# Mutating a minibinder against a ToxN/AbiQ family toxin

Target, a bacterial type III toxin-antitoxin system toxin of the ToxN/AbiQ family: MEKLNFYYVDFAYTNYLKNAEIEKRGVSRVPNMDYGVSRKRKFLCGVVLQVREMNYYVPVTSFKQQKPDNFLIQADNGQIVASLRFNYMFPVPKSALSLRSIDDEPDRAYRALLAQELRFCIKNQERIQYLAERTYKRVLLGKNPGLVANSCDFLLLEHKCQLWVTQNTDG

Starting binder, 66 residues: DAAVVAEQDRLIQEFFKANADRGGKTNEEMLADLKRYVAARSRLTPDQVQDAVDNAAALYGLDDGR

In silico complex, binder last:
């Protein structure tokens, strides 16, 4: 798979996925990727997993606690600064993505932090991809009902992703 | 535990339905209020209460530092 990178996702797409999960099970585990005017835009790391030609992306969050199904991101000084929570990963088609260019970030301190985070993810790419696949398998097998309840509905979202692509590819 | 997750989700949904108007509270203040709400209305352990707060922060876009 390609080198990991950071991406923005189309809010229409993530809302489409959230609505599908709400319709089926009353709640969604697709995080709110929307942001207020005074907040930094949220973004994804990927590709962390590929299933039936669908690419999975995982939100980069400020959550810093170790959990069984996450990966902690360190800054250059070894401090935990973010995490990838694989129970929140979801498939995203290429048409719903845009690159989160680190060079385009105007805040110098935040740009430096993003660069450190991306370097750490790339350095650990095999581990990240292994953990993503492990979470995928654990959720699908259903061995841990709490994990299943607290994770995206991967099969539902894959189906919805395929429908989205069909409905939005006219030419 | 699926029952624990369901209880957490119910309480989170209840809280945000009742608090749709934030009244000028910060994200941190909202999460602190949620923590108190969940703790007062459940027999969840402190760790399970904190898990609910962490989930709500991610799902409602209230996590800080991004």

The binder's first helix lies against the target's Gly26 to Arg29 loop and its Pro145 to Asn150 stretch. The third helix meets target Tyr88, Asn32, Phe63 and Lys67, and the tail runs past target Lys42 and Ser62 to Glu117. All structures and outcomes here are computed, and none comes from an assay. Each variant is one binder mutation, made on the current lead and compared with it.

## Glycine 65 to aspartate

Gly65, in the binder's tail, only grazes target Ser62. The calculation favors aspartate, and this variant becomes the current lead. Asp65 hydrogen bonds to Ser62 through both backbone and side chain and forms a salt bridge with target Lys64. The carboxylate probably helps by engaging polar partners that glycine cannot reach.

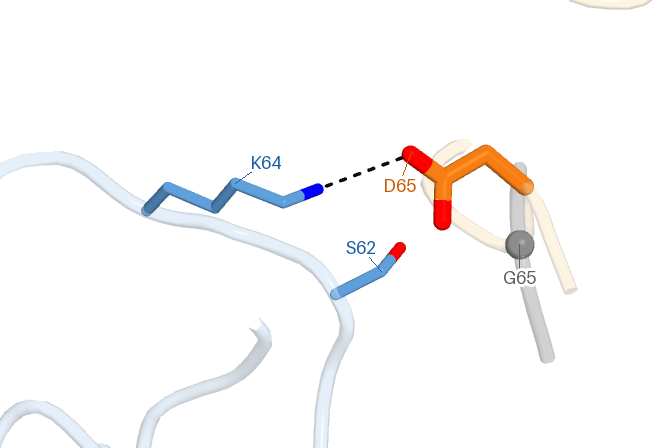
Glycine 65 to aspartate beside target Ser62 and Lys64, with the old side chain gray, the new one orange and target residues blue. These views use one predicted model apiece and draw its polar contacts as dashes; a bond that most other predictions lack is treated as absent in the text.

## Aspartate 9 to asparagine

In the first helix, Asp9 rests on target Val27 and forms a salt bridge with target Arg29. Predicted binding is much weaker with asparagine. Asn9 packs against both residues and hydrogen bonds to Arg29 and the backbone of target Ala149. Since the side chain keeps nearly the same shape, the lost charge is the likely cause.

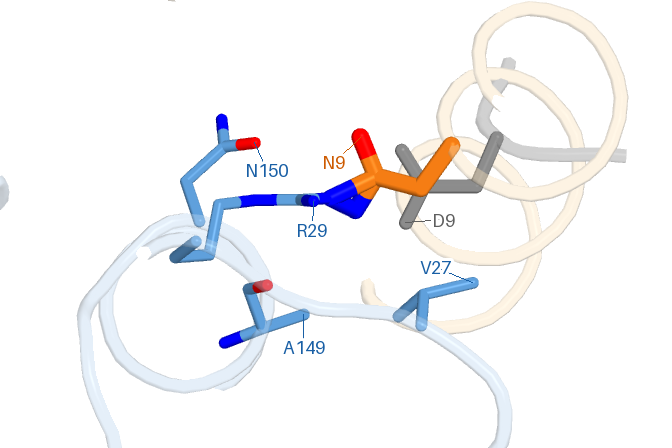
Aspartate 9 to asparagine, with target Val27, Arg29, Ala149 and Asn150.

## Alanine 58 to arginine

Ala58, in the third helix, sits against target Tyr88. Arginine is heavily disfavored by the calculation. No reliable pose emerges, so its contacts cannot be read. A long cationic side chain may be poorly suited to a spot near target Arg29 and Arg85.

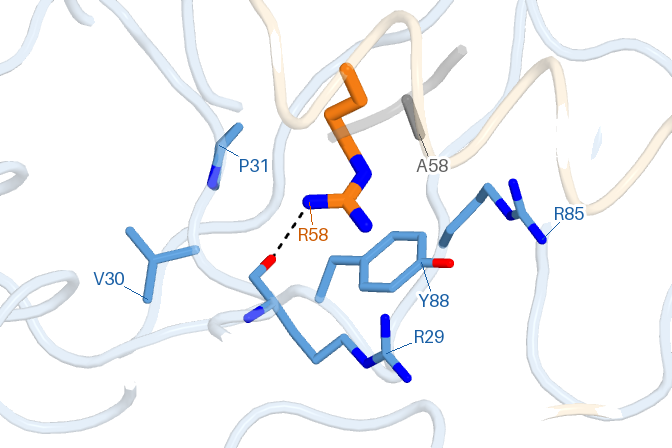
Alanine 58 to arginine, with target Arg29, Pro31, Arg85 and Tyr88.

## Leucine 59 to phenylalanine

Leu59, also in the third helix, packs against target Arg29 and Tyr88 and makes a backbone-to-backbone hydrogen bond with target Asn32. With phenylalanine, predicted binding is far weaker. The backbone bond survives, but the ring leaves Arg29 and Tyr88 for target Ser28. A flat, rigid group apparently fits poorly in the space that leucine fills.

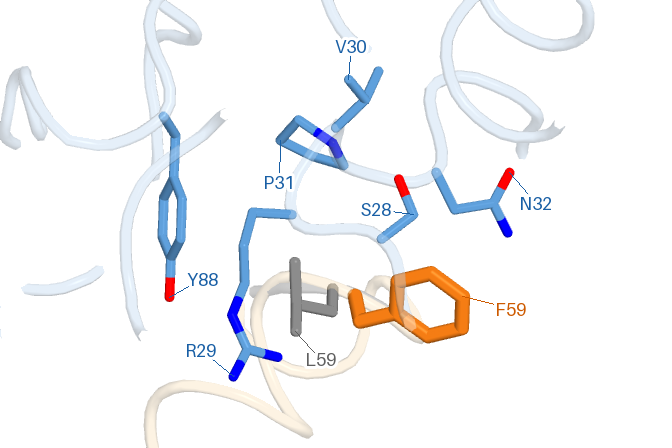
Leucine 59 to phenylalanine, with target Ser28, Arg29, Asn32 and Tyr88.

## Aspartate 51 to tyrosine

From the third helix, Asp51 forms a salt bridge with target Lys67. The calculation strongly disfavors tyrosine. Tyr51 instead packs against and hydrogen bonds to target Asn150, while binder Ala2 loses target Pro145. Besides removing a charge, the bulky ring may disturb the seating of the first helix.

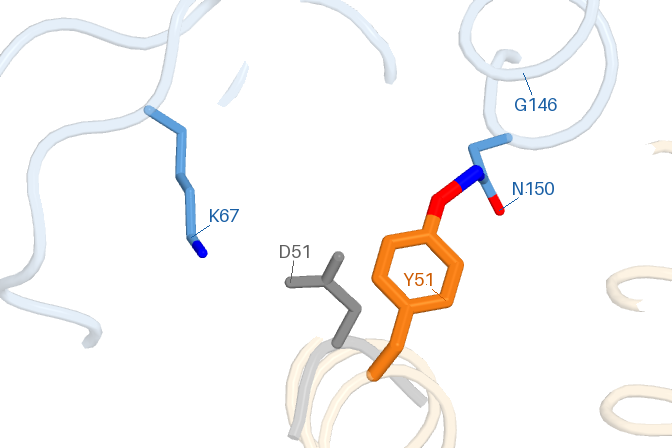
Aspartate 51 to tyrosine, with target Lys67, Gly146 and Asn150.

## Tyrosine 60 to glutamate

Tyr60 ends the third helix and has no consistent contact with the target. Predicted binding is essentially unchanged with glutamate, and the current lead stays. Glu60 only brushes target Tyr35, so neither side chain seems to contribute much.

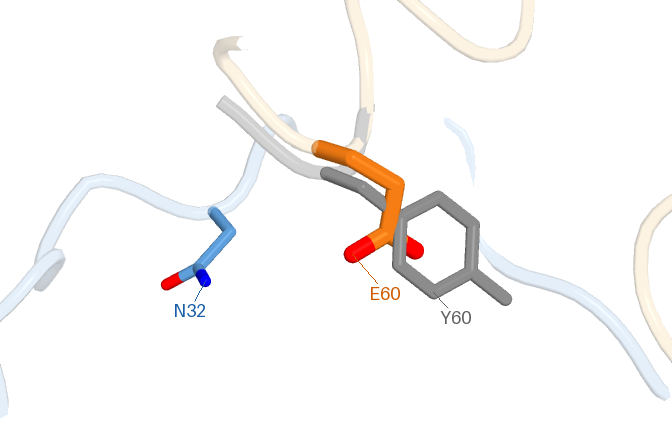
Tyrosine 60 to glutamate, near target Asn32.

## Aspartate 1 to valine

At the binder's N-terminus, Asp1 lightly touches target Gly146. Valine is disfavored by the calculation. Val1 settles against Gly146, but binder Val5 loses its own contact there, so packing is merely exchanged. Aspartate may also be better at stabilizing the start of the helix.

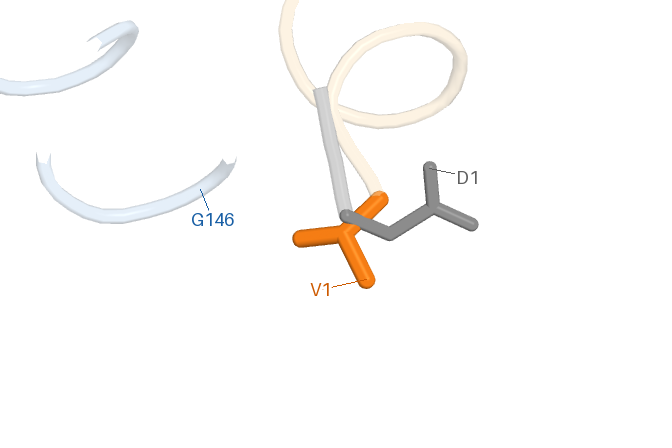
Aspartate 1 to valine, next to target Gly146.

## Aspartate 54 to glutamate

In the current lead, Asp54 of the third helix leans on target Phe63 and forms a salt bridge with target Lys67. Glutamate gives weaker predicted binding. Glu54 keeps both contacts and adds a salt bridge with target Arg85, while binder Arg66 trades target Tyr110 for Ala82. These contacts do not readily explain the decline, though the longer side chain may shift the neighboring tail.

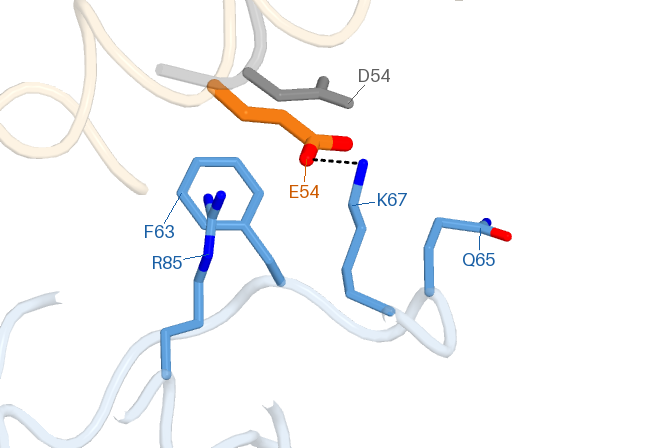
Aspartate 54 to glutamate, with target Phe63, Lys67 and Arg85.

## Alanine 58 to leucine

The methyl group of Ala58 packs against target Tyr88 alone. Predicted binding is stronger with leucine, which joins Asp65 in the current lead. Leu58 keeps Tyr88 and reaches target Pro31 and Thr61. Filling this largely nonpolar hollow seems to outweigh the loss of binder Asp54's salt bridge to target Lys67. Because a larger residue fits, arginine's problem was probably its charge or shape more than bulk alone.

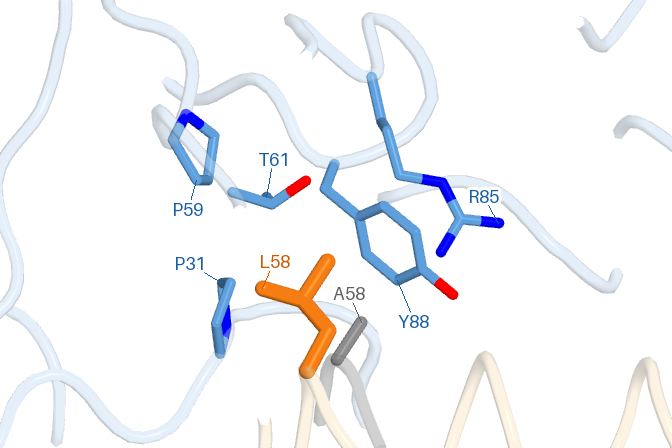
Alanine 58 to leucine, with target Pro31, Pro59, Thr61 and Tyr88.

## Leucine 59 to histidine

Leu59 still lies against target Arg29 and Tyr88, with its backbone bonded to target Asn32. The calculation disfavors histidine by a wide margin. His59 retains the Asn32 bond, packs on target Ser28 and hydrogen bonds to the backbones of target Ser28 and Val30. Like phenylalanine, it abandons Arg29 and Tyr88, and new polar bonds apparently cannot replace that packing.

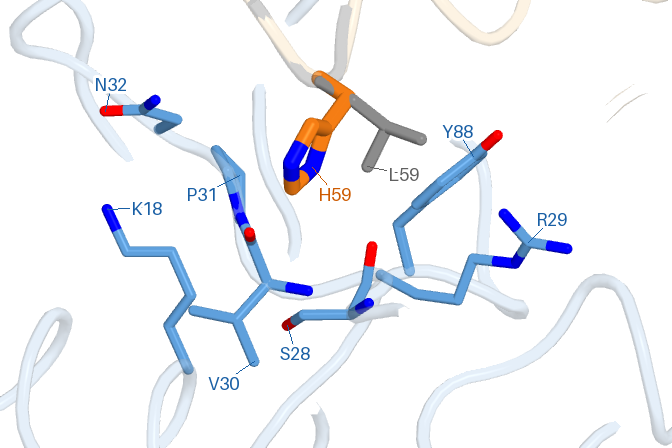
Leucine 59 to histidine, with target Ser28, Arg29, Val30, Asn32 and Tyr88.

## Glutamine 8 to arginine

Gln8, in the first helix, makes no lasting contact with the target. Predicted binding becomes much weaker with arginine. Arg8 comes close to the like charge of target Arg29 and hydrogen bonds to target Asn150, which binder Asn55 loses as a partner. Repulsion or crowding at this particular spot may be responsible.

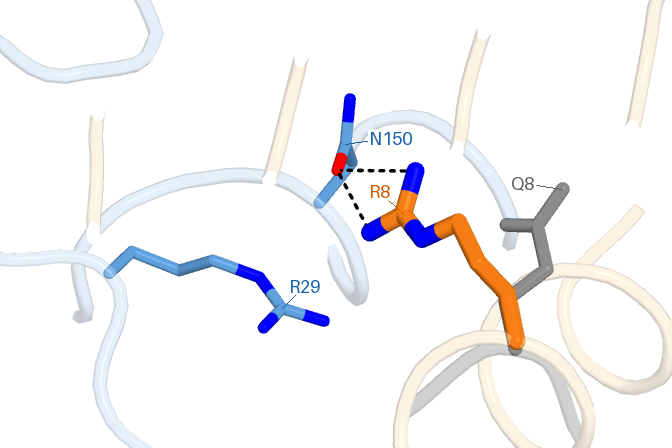
Glutamine 8 to arginine, with target Arg29 and Asn150.

## Aspartate 9 to alanine

Asp9 supplies packing on target Val27 and the salt bridge to target Arg29. Alanine is disfavored by the calculation, though less severely than asparagine was. Ala9 hardly reaches either residue, and binder Asn55 loses its bond to target Asn150. Both neutral replacements point to a need for negative charge, but the contacts do not explain why asparagine costs more.

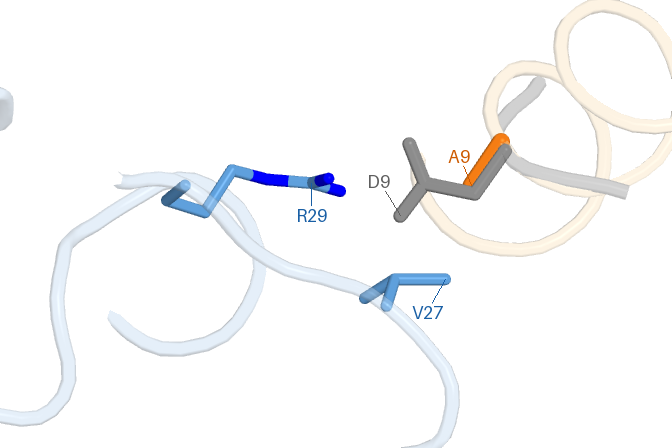
Aspartate 9 to alanine, with target Val27 and Arg29.

## Glycine 61 to phenylalanine

Gly61 begins the binder's tail and skims target Asn32, Ser38 and Lys42. Phenylalanine makes predicted binding far weaker. The backbone of Phe61 hydrogen bonds to Lys42, but binder Leu59 loses its backbone bond to Asn32, and binder Gln13 loses its bond to target Gly26. The turn probably needs glycine's small size or flexibility.

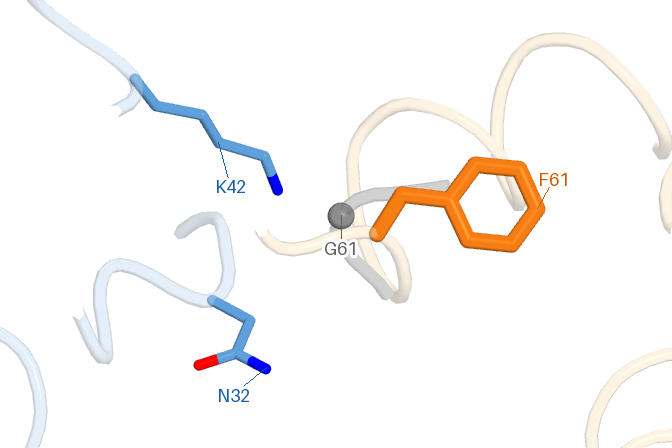
Glycine 61 to phenylalanine, with target Asn32 and Lys42.

## Asparagine 55 to aspartate

In the third helix, Asn55 hydrogen bonds to target Tyr88 and Asn150. The calculation has no real preference between it and aspartate, so Asn55 stays. Asp55 keeps the Tyr88 bond and exchanges Asn150 for a salt bridge with target Arg85, which looks like an even trade.

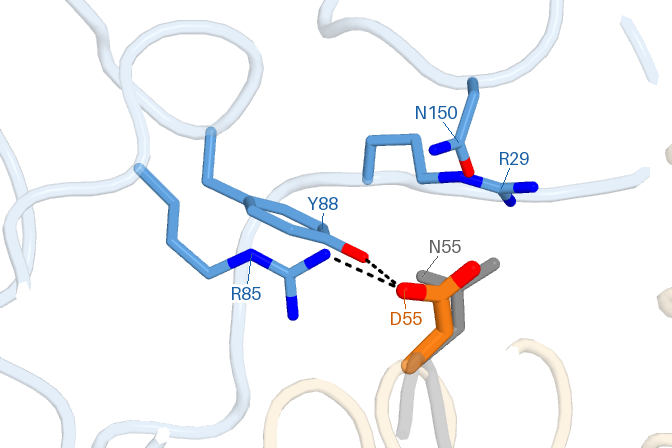
Asparagine 55 to aspartate, with target Arg85, Tyr88 and Asn150.

## Leucine 59 to isoleucine

Leu59 offers an aliphatic side chain to target Arg29 and Tyr88 and a backbone bond to target Asn32. With isoleucine, predicted binding is about the same, and leucine is retained. Ile59 preserves all these contacts, and the backbone of binder Leu58 also bonds to Asn32. Set beside the two rings, this suggests that a branched aliphatic shape is what matters.

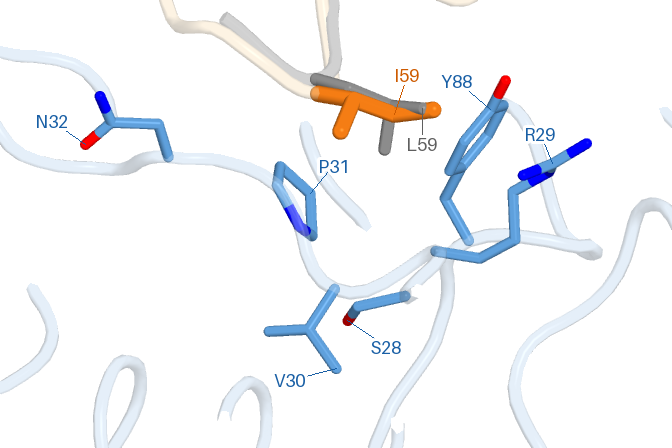
Leucine 59 to isoleucine, with target Arg29, Asn32 and Tyr88.

## Asparagine 27 to threonine

Asn27, in the binder's second helix, makes only glancing contact with target Val37. Threonine is neither favored nor disfavored by the calculation and is not carried forward. Thr27 gains a hydrogen bond to target Arg39, but at the edge of the interface such a bond probably competes with water and adds little.

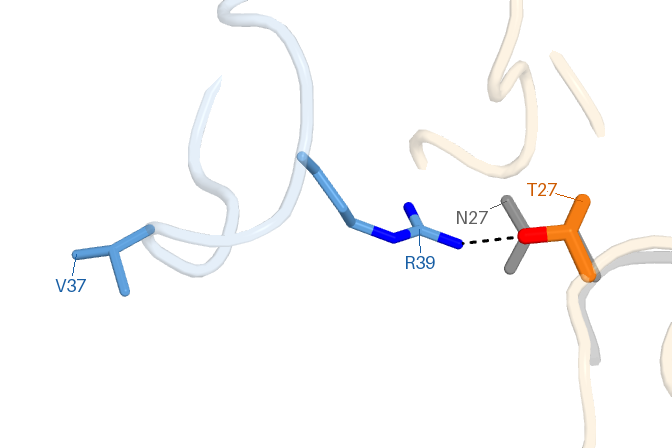
Asparagine 27 to threonine, with target Val37 and Arg39.

## Isoleucine 12 to arginine

Ile12 sits in the first helix without a persistent target contact. Arginine is favored by the calculation and enters the current lead alongside Leu58 and Asp65. The contacts do not explain the gain: Arg12 lies near the like charge of target Arg29, binder Asp51 loses its salt bridge to target Lys67, and binder Asn55 loses its bond to target Asn150. Arginine at position 8 also approached Arg29, so that proximity alone cannot decide the outcome.

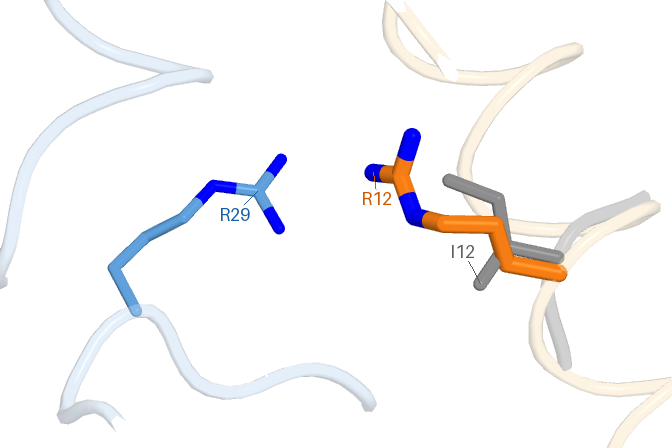
Isoleucine 12 to arginine, near target Arg29.

## Aspartate 47 to alanine

Asp47, early in the third helix, has no regular partner on the target. Predicted binding holds about level with alanine, and the current lead is kept. Ala47 likewise stays clear of the target, which probably explains the tolerance, although binder Arg66 loses its packing on target Val60.

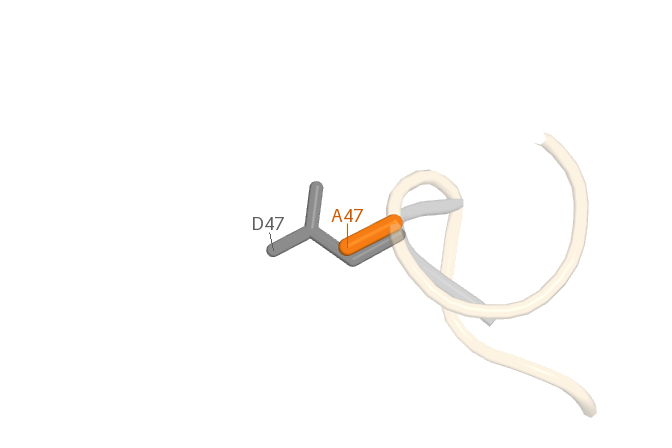
Aspartate 47 to alanine, with no target residue close enough to be drawn.

## The final design

The best design overall carries glycine 65 to aspartate, alanine 58 to leucine and isoleucine 12 to arginine. Its predicted binding is much stronger than that of the starting binder, and its interface is modelled with confidence.

Final sequence: DAAVVAEQDRLRQEFFKANADRGGKTNEEMLADLKRYVAARSRLTPDQVQDAVDNAALLYGLDDDR

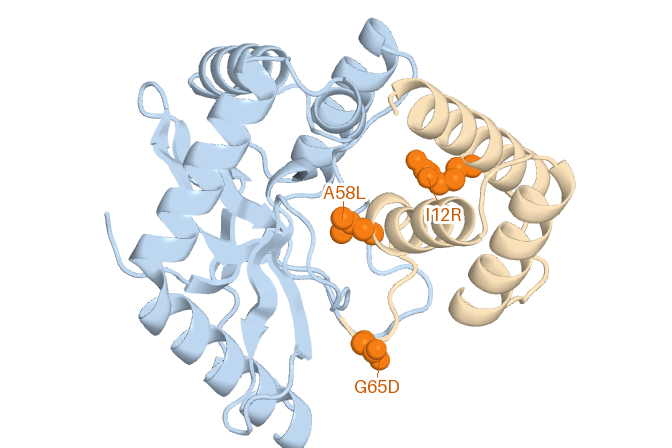
The whole final complex, with the target pale blue, the binder pale orange and the side chains that differ from the start as orange spheres.

## What this target wants from a binder

The predictions favor branched aliphatic side chains at the center of the interface. Binder Leu58 fills the hollow lined by target Pro31, Pro59, Thr61 and Tyr88. Leucine or isoleucine at 59 packs on target Arg29 and Tyr88 while its backbone bonds to target Asn32. Nearby, binder position 55 accepts asparagine or aspartate as a partner for Tyr88, and position 54 does better with aspartate than glutamate against target Phe63.

In the first helix, the calculation favors aspartate at 9, paired with target Arg29, and arginine at 12 for reasons that remain unclear. In the tail it favors glycine at 61 and aspartate at 65, although the final model has binder Asp63 bonding to target Ser62 and shows no steady contact for Asp65. Binder Arg66 forms a salt bridge with target Glu117, but was never varied. Binder positions 27, 47 and 60 each tolerate the substitution tried.

The predictions argue against rings at binder positions 51, 59 and 61, arginine at 8 or 58, valine at 1, and removing the charge at 9. Extra hydrogen bonds or salt bridges do not by themselves strengthen predicted binding, particularly when they come at the expense of the central packing.